# A nanobody against a Bacillales phosphodiesterase

The target is a glycerophosphodiester phosphodiesterase from Bacillales, possibly just one domain of it: MEQLVLDMVKKKGMQEQVFITSFDHYCLERVRQLDDTIGLGLINIGASPAFFPFAKEIHCGYMSIEHQHITEPFIHRCAEEGIQLISWTVNQESDMKLAAQYPSLLICTNELELWAKVSGQNG

The starting binder is a 113-residue nanobody: QVQLVESGGGLVQPGRSLRLSCAASGYILRYHPVAWYRQAPGKQRELVASIYIGGSTDYADSVKGRFTISRDNGKNTVYLQMNSLKPEDTAVYYCNVYGGGYWGQGTQVTVSS

Predicted starting complex, target first:
Amino acid sequence: MEQLVLDMVKKKGMQEQVFITSFDHYCLERVRQLDDTIGLGLINIGASPAFFPFAKEIHCGYMSIEHQHITEPFIHRCAEEGIQLISWTVNQESDMKLAAQYPSLLICTNELELWAKVSGQNG
Amino acid sequence: QVQLVESGGGLVQPGRSLRLSCAASGYILRYHPVAWYRQAPGKQRELVASIYIGGSTDYADSVKGRFTISRDNGKNTVYLQMNSLKPEDTAVYYCNVYGGGYWGQGTQVTVSS
């Protein structure tokens, strides 16, 4: 599976346009063993400080965490480690207002027009 | 593998200025948040300054008012202007995009009389 996905990305010339994310962290290890350039993203519901040594080992630059488990210390640790933190799935205006306080944080949302309004208010 | 290359470090006296440069191949830097970090001997790497896609910036308290991060999209380069340098600013300075996954060699800044 992993090799087939990597072959397709390379055939399409998309290596700089995609990153591979997974809840299966062993999958991320296998992808990195096959390719040392593609971006990787670790997905999990909970946030854990244990993810940072793992991410360093496999050169994983992204963490995608369920928004209710993201804390301010975790946001700051990601920025300090050069990791792009992604919050999912942020659909409610109140949750968007909280996320917009952190310029380093990206969100996944089904409400793009609402996000544009909220994030534009914060500049 | 894509890496950013830091340059512009050196040995300077306290109170002087340096400008660090961060150049990339394989990234178009205007599409990425970019940050400068530093690491002094025996310490952990710390975040110094960030510039976000919309142009807003953040700074560590220790450098606020003295350092300025900026981006020149035409040159695909991010800069760190460091004014009023102090001995405690001595470190290896690194740049990276958020999500980059790899770190370069950095550029040494030494502030000493």
């Amino acid at each position: 599976m992993e090799q087939l996905v990597l072959d397709m990305v390379k055939k399409k010339g998309m290596q700089e346009q995609v990153f591979i994310t997974s809840f299966d962290h062993y999958c991320l290890e296998r992808v990195r063993q096959l390719d040392d350039t593609i971006g990787l993203g670790l997905i999990n519901i909970g946030a854990s400080p244990a993810f940072f040594p793992f991410a360093k080992e496999i050169h994983c630059g992204y963490m995608s965490i369920e928004h209710q488990h993201i804390t301010e210390p975790f946001i700051h640790r990601c920025a300090e480690e050069g990791i792009q933190l992604i919050s999912w799935t942020v659909n409610q205006e109140s949750d968007m207002k909280l996320a917009a306080q952190y310029p380093s944080l990206l969100i996944c949302t089904n409400e793009l027009e609402l996000w544009a309004k909220v994030s534009g208010q914060n500049g | 593998q894509v890496q950013l290359v830091e340059s512009g470090g050196g040995l300077v006296q306290p109170g002087r200025s340096l400008r660090l440069s961060c150049a990339a191949s394989g990234y178009i830097l205007r599409y990425h948040p970019v940050a400068w970090y530093r690491q002094a001997p025996g310490k952990q790497r710390e975040l110094v300054a960030s510039i976000y896609i919309g142009g807003s910036t953040d700074y560590a308290d220790s450098v606020k008012g003295r350092f300025t991060i900026s981006r020149d999209n035409g040159k695909n380069t991010v800069y760190l202007q460091m004014n009023s340098l102090k001995p405690e600013d001595t470190a290896v300075y690194y740049c990276n995009v958020y999500g980059g996954g790899y770190w370069g060699q950095g550029t040494q800044v030494t502030v000493s009389s």

The site on the target combines a helix carrying Ala79 and Glu80, a strand carrying Gln84, and loops that include Asp36, Thr37, His59, Gly82, Pro103 and Ser104. The nanobody meets it with CDR3, CDR2 and several framework residues. Numbering runs sequentially along each chain and follows no antibody scheme.

Every structure and binding change here is a computational prediction, and none comes from an experiment. Each mutant is built on the running best and compared with it, beginning with the starting nanobody.

## The tyrosines of CDR2 and CDR3

Q: Binder Tyr52 rests against the target's Pro103 and Ser104, while binder Tyr102 touches target His59 and hydrogen-bonds to the backbone of Asp36. Would a mutant with Y52W and Y102E bind more weakly or more strongly?

A: Much more weakly, the prediction says, and no reliable pose emerges. Tryptophan is bulkier and glutamate brings a negative charge near the target's Asp36, but either substitution could be responsible.

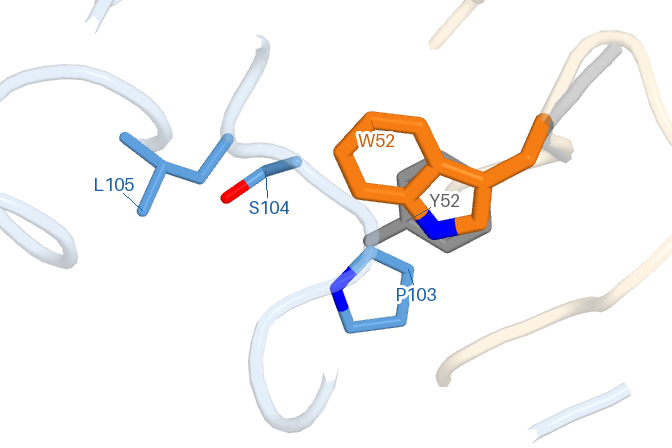
Y52W laid onto the earlier pose by target Pro103, Ser104 and Leu105, with the old side chain gray, the new one orange and target residues blue. The close-ups each come from a single predicted structure, whose polar contacts are dashed; a bond that most other predictions lack is treated as absent in the text.

Q: Y52F removes only the hydroxyl from the binder ring that lies against target Pro103 and Ser104. Is it true that this would impair recognition?

A: True, predicted recognition is badly impaired, and the complex cannot be placed with confidence. The hydroxyl seems to matter, though it has no identified hydrogen bond to the target that would explain why.

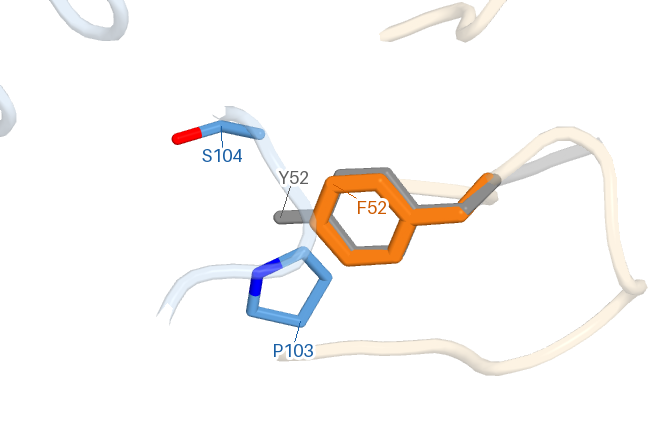
Y52F laid onto the earlier pose, with target Pro103 and Ser104.

Q: Binder Pro33, in CDR1, only grazes target Gln84, and binder Tyr102 engages target Asp36 and His59. What is the verdict on P33F with Y102R?

A: Detrimental in the model, with no dependable pose. Arginine might seem a natural partner for Asp36, but the tyrosine's bond is to the backbone, not the acidic side chain. Losing the rigid proline could also contribute.

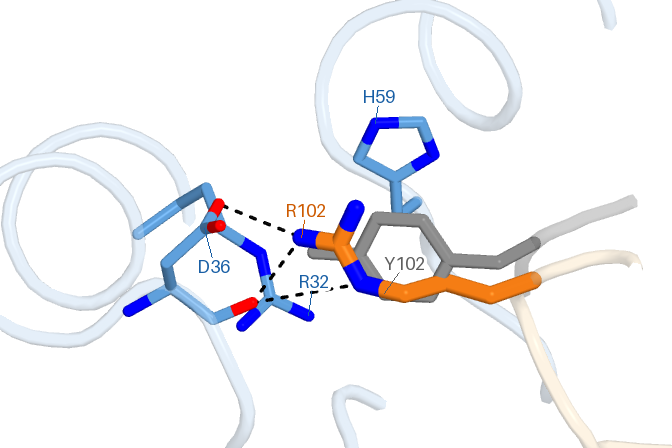
Y102R with target Arg32, Asp36 and His59.

## CDR3 along the target's loops

Q: Binder Gly101 hydrogen-bonds through its backbone to target His59. Suppose G101A were present: would the nanobody become a poorer binder?

A: Yes, a far poorer one by prediction, and its position is uncertain. Glycine can adopt backbone angles that are costly for other residues, so even a methyl group may disturb this bond.

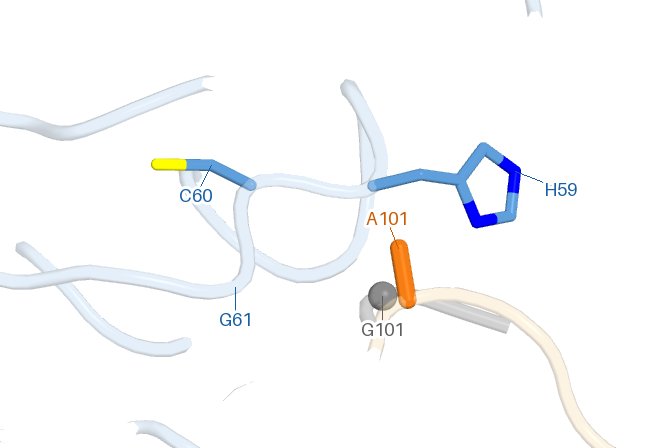
G101A laid onto the earlier pose, with target His59, Cys60 and Gly61.

Q: Y102L puts leucine in place of the binder tyrosine that reaches target His59 and the Asp36 backbone. Would binding be weaker or stronger?

A: Weaker, the model suggests, with no trustworthy pose. Leucine is hydrophobic but has neither a flat ring nor a hydroxyl, so it probably cannot do the tyrosine's job.

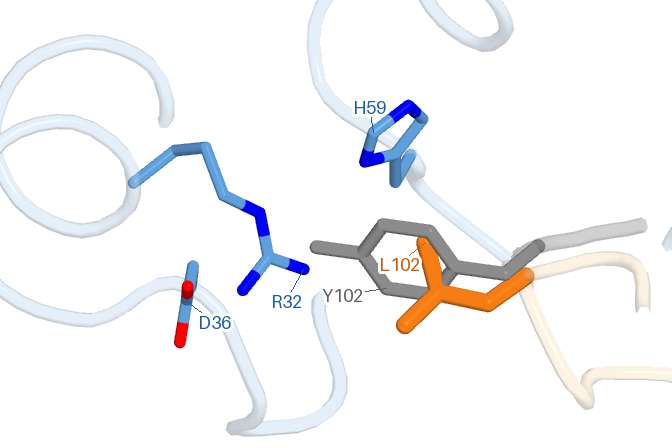
Y102L with target Arg32, Asp36 and His59.

Q: Binder Gly99 makes a backbone-to-backbone hydrogen bond with target Gly82. True or false: G99I would impair recognition?

A: True, computed recognition drops sharply and no pose is convincing. The two backbones must come close to bond, which likely leaves little room for a branched side chain.

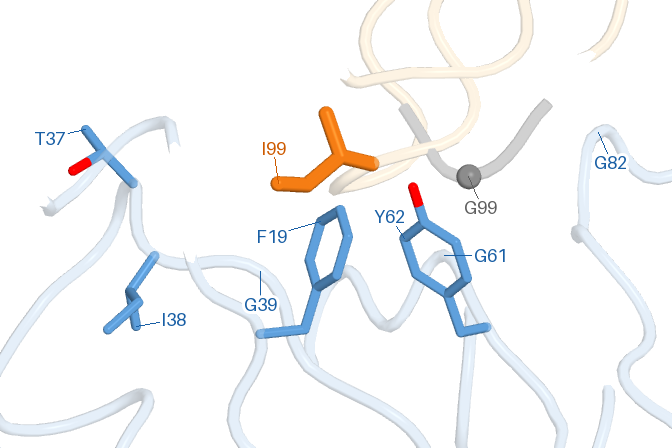
G99I with target residues including Gly61, Tyr62 and Gly82.

Q: G99R gives a long, flexible, charged side chain to the same binder glycine, the partner of target Gly82. What is the verdict?

A: Strongly detrimental, as modelled, again without a reliable pose. Isoleucine and arginine differ greatly in chemistry, which suggests that bulk or the loss of glycine's backbone freedom is the problem.

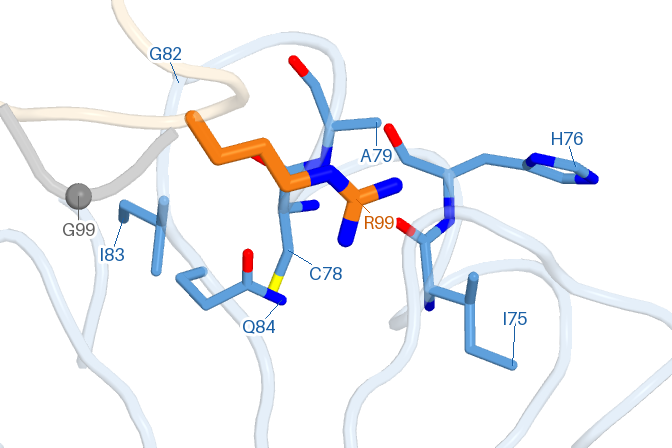
G99R laid onto the earlier pose, with target residues including Ala79, Gly82 and Gln84.

Q: Suppose Y102Q replaced the binder tyrosine at target Asp36 and His59 with a polar amide. Would this be a poorer binder?

A: Yes, it is expected to be poorer, and its placement is unresolved. Glutamine can donate a hydrogen bond and leucine can make nonpolar contact, yet neither suffices. The position probably needs tyrosine's combination of ring, reach and hydroxyl.

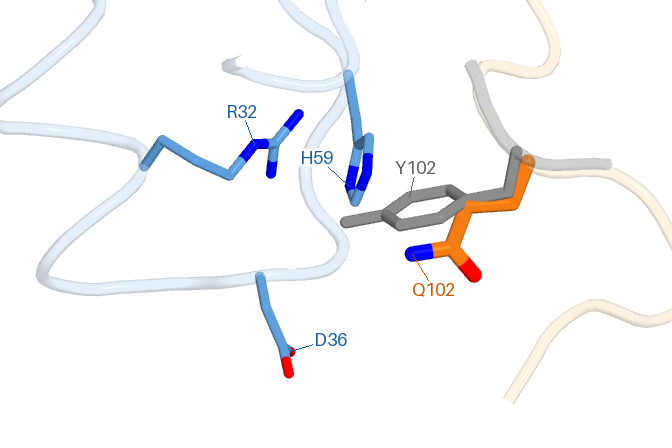
Y102Q with target Arg32, Asp36 and His59.

## Around target Gly82 and the rim of the site

Q: Binder Val97, at the start of CDR3, just brushes target Gly82. Would the V97H mutant bind more weakly or more strongly?

A: More strongly, according to the model, and it becomes the running best. His97 still only brushes Gly82, so the contacts do not explain the gain. The larger, more polar side chain may help support the loop's shape.

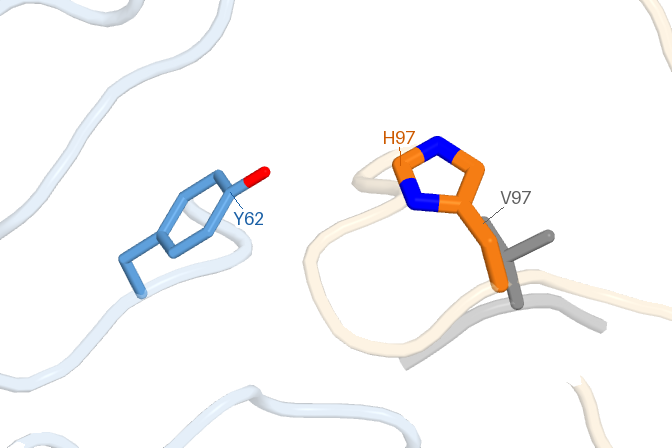
V97H with target Tyr62.

Q: Binder Tyr52 lies against target Pro103 and Ser104, and binder Gly100 has a faint contact with target Gly82. Would Y52R with G100N impair recognition?

A: It would, severely, in a prediction that yields no secure pose. The earlier Y52F result makes losing the tyrosine a plausible cause, but this pair cannot separate the two effects.

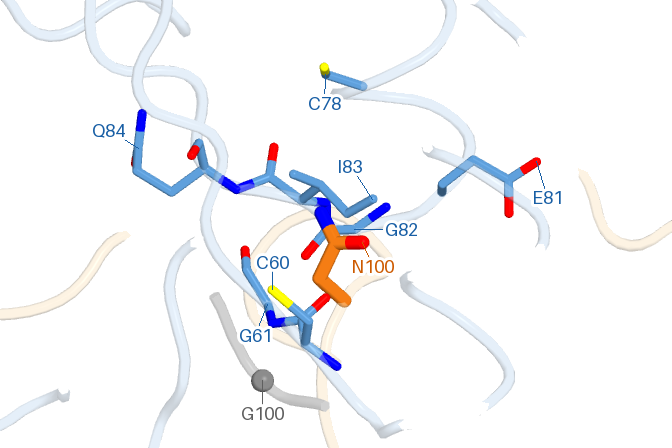
G100N laid onto the earlier pose, with target residues including Gly61, Gly82 and Gln84.

Q: Binder Gly26, in CDR1, makes only glancing contact with target Glu16. What is the verdict on G26V?

A: Beneficial in the calculation, so the running best now carries G26V and V97H. Val26 has no lasting contact with the target. Any benefit is presumably indirect, perhaps from making CDR1 less flexible.

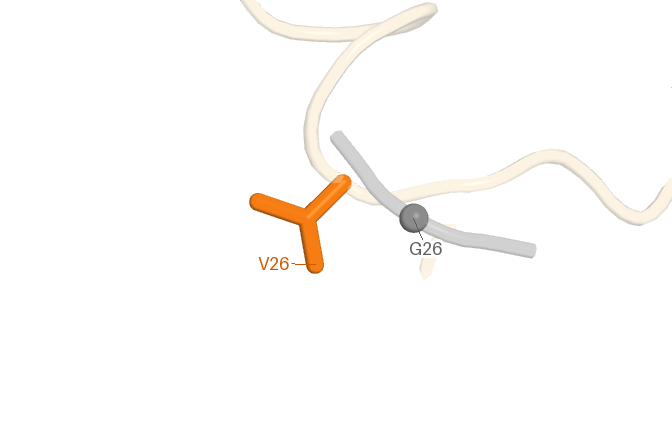
G26V, with the old binder laid onto the new pose and no target residue close enough to draw.

Q: Suppose G99I were made on this updated background, again replacing the binder glycine that bonds to target Gly82. Would the binder be poorer?

A: Yes, much poorer by prediction, with no credible pose. Val26 and His97 apparently do nothing to make room for isoleucine here.

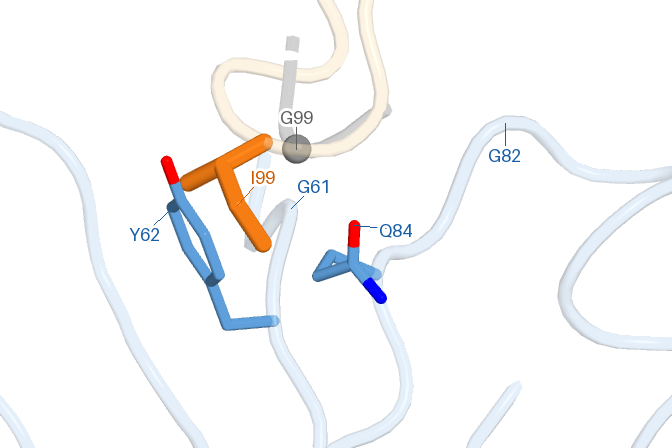
G99I laid onto the earlier pose, with target Gly61, Tyr62, Gly82 and Gln84.

## CDR1 and the ring at position 98

Q: Binder Pro33 grazes target Gln84, and binder Tyr98 sits against target Gln84 and Ser104. Would P33T with Y98F weaken or strengthen binding?

A: Weaken it greatly, the model predicts. The pose shifts: Thr33 hydrogen-bonds to the backbone of target Glu81, Phe98 moves against target His59, and binder Tyr27 loses touch with target Gln17. The new hydrogen bond apparently cannot make up for the rearrangement.

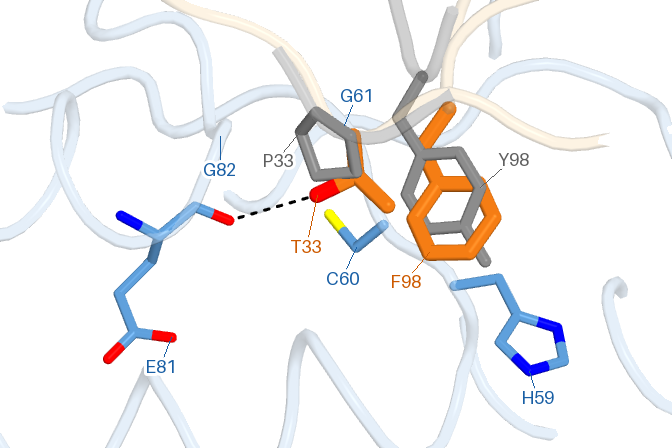
Y98F and P33T, with the old binder laid onto the new pose and target residues including His59, Glu81 and Gly82.

Q: Now Y98F comes alone, removing the hydroxyl from the binder ring at target Gln84 and Ser104. Is it true that recognition would suffer?

A: Not true, predicted recognition stays about level, and the running best is unchanged. Phe98 keeps those contacts and also meets target Ala79, so the ring seems to matter more than the hydroxyl. This points to P33T as the trouble in the previous mutant, at least alongside Phe98.

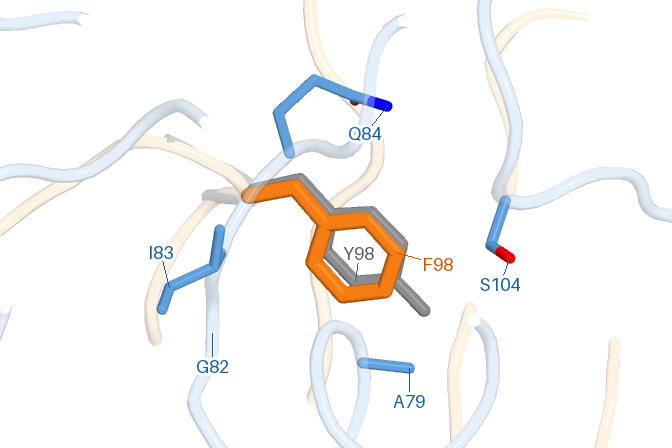
Y98F with target Ala79, Gly82, Ile83, Gln84 and Ser104.

Q: Binder Ile28, in CDR1, has no persistent contact with the target. What is the verdict on I28T?

A: Neutral, as computed, and it is not carried forward. Thr28 also stays clear of the target. Binder Tyr27 loses its contact with target Gln17, which suggests that this contact contributes little.

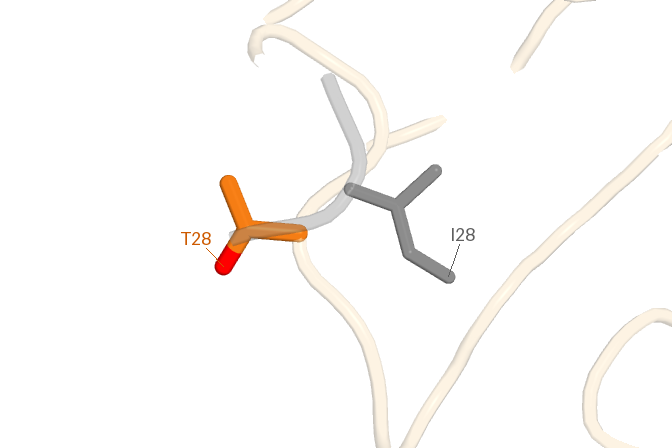
I28T, with no target residue near enough to draw.

Q: Binder Tyr98 meets target Gln84 and Ser104, while binder Gly100 skims target Gly82. Suppose Y98F and G100N were both present: would the binder be poorer?

A: No, it is predicted to be better, and both substitutions join the running best. Phe98 lies against target Ala79, Gly82, Gln84 and Ser104, and Asn100 lightly touches target Gly61 and Gly82. Since Y98F alone is neutral, Asn100 seems to tip the balance, perhaps by seating the ring more snugly. Whether it would help without Phe98 is unknown.

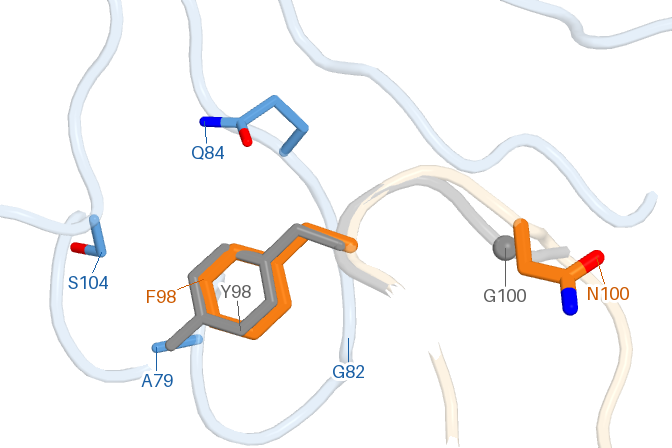
Y98F and G100N with target Ala79, Gly82, Gln84 and Ser104.

## CDR3 at target His59 and Gln84

Q: Binder Gly101, now next to Asn100, still bonds through its backbone to target His59. Would G101A bind more weakly or more strongly in this setting?

A: More weakly, the calculation says. Ala101 touches His59 without the hydrogen bond, and the pose shifts. Binder Tyr31 gains contact with target Gln17, while binder His32 meets target Phe19 and bonds to the Glu16 backbone. However, binder Tyr37 loses its bonds to the target's Ala79 and Gly82 backbones and its contact with Glu80. One methyl group seems enough to unseat the framework.

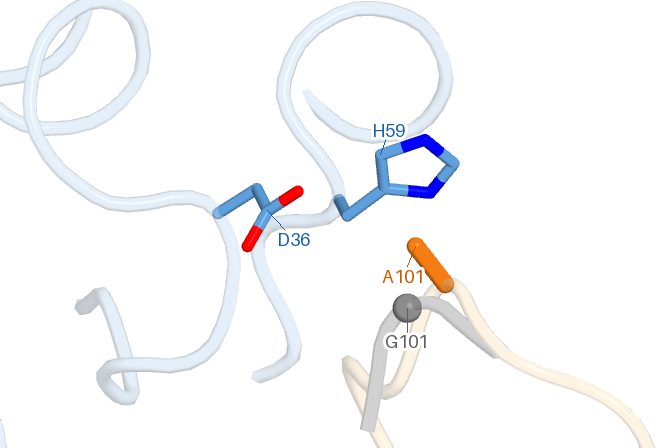
G101A, with the old binder laid onto the new pose beside target Asp36 and His59.

Q: F98N puts a small amide in place of the binder ring that spans target Ala79, Gly82, Gln84 and Ser104. Would that impair recognition?

A: Yes, predicted recognition is heavily impaired, and no firm pose is found. Tyrosine and phenylalanine both serve here, so the patch probably needs a broad ring that asparagine cannot supply.

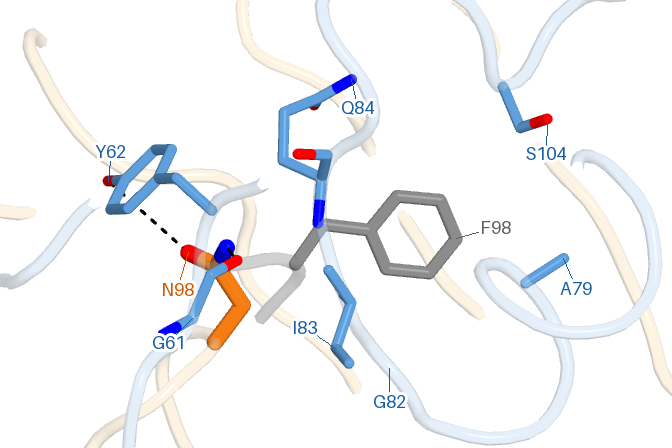
F98N with target residues including Ala79, Gly82, Gln84 and Ser104.

## What this target wants

The best design overall carries G26V, V97H, Y98F and G100N: QVQLVESGGGLVQPGRSLRLSCAASVYILRYHPVAWYRQAPGKQRELVASIYIGGSTDYADSVKGRFTISRDNGKNTVYLQMNSLKPEDTAVYYCNHFGNGYWGQGTQVTVSS

Its predicted binding is far better than that of the starting nanobody, although confidence in the modelled interface is only moderate.

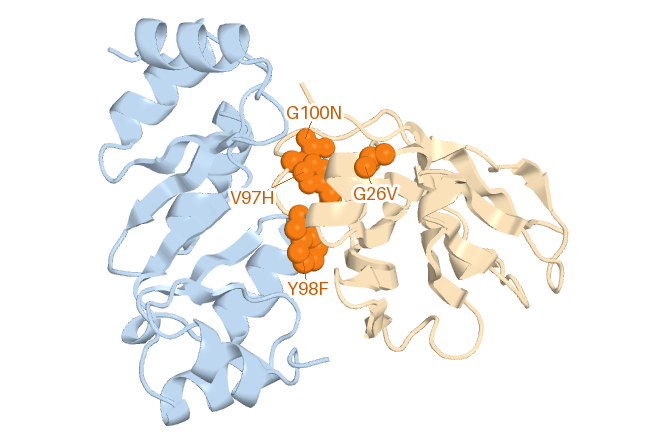
The final complex, with the target pale blue, the binder pale orange and the side chains that differ from the start as orange spheres.

The predictions favor a CDR3 that bonds to the target through its own backbone, with Gly99 at target Gly82 and Gly101 at target His59. Aromatic side chains flank this stretch. Binder position 98 takes phenylalanine or tyrosine against target Gln84 and Ser104, and position 102 prefers tyrosine, which lies against target Arg32, Asp36 and His59 and bonds to the Asp36 backbone. In CDR2, Tyr52 is favored with its hydroxyl intact, against target Pro103 and Ser104.

The framework contributes too, though it is never varied. Binder Tyr37 and Leu47 hold the target's helix at Ala79 and Glu80, Trp103 covers target Gly82, and Gln1 meets target Thr37.

The modelled gains come from changes at positions with little direct contact: Val26, His97, and Asn100 in company with Phe98. The predictions argue against adding side chains at binder positions 99 and 101, giving up the ring at 98, or replacing Tyr52 or Tyr102. Pro33 is probably also worth keeping, though it is only ever changed alongside another residue.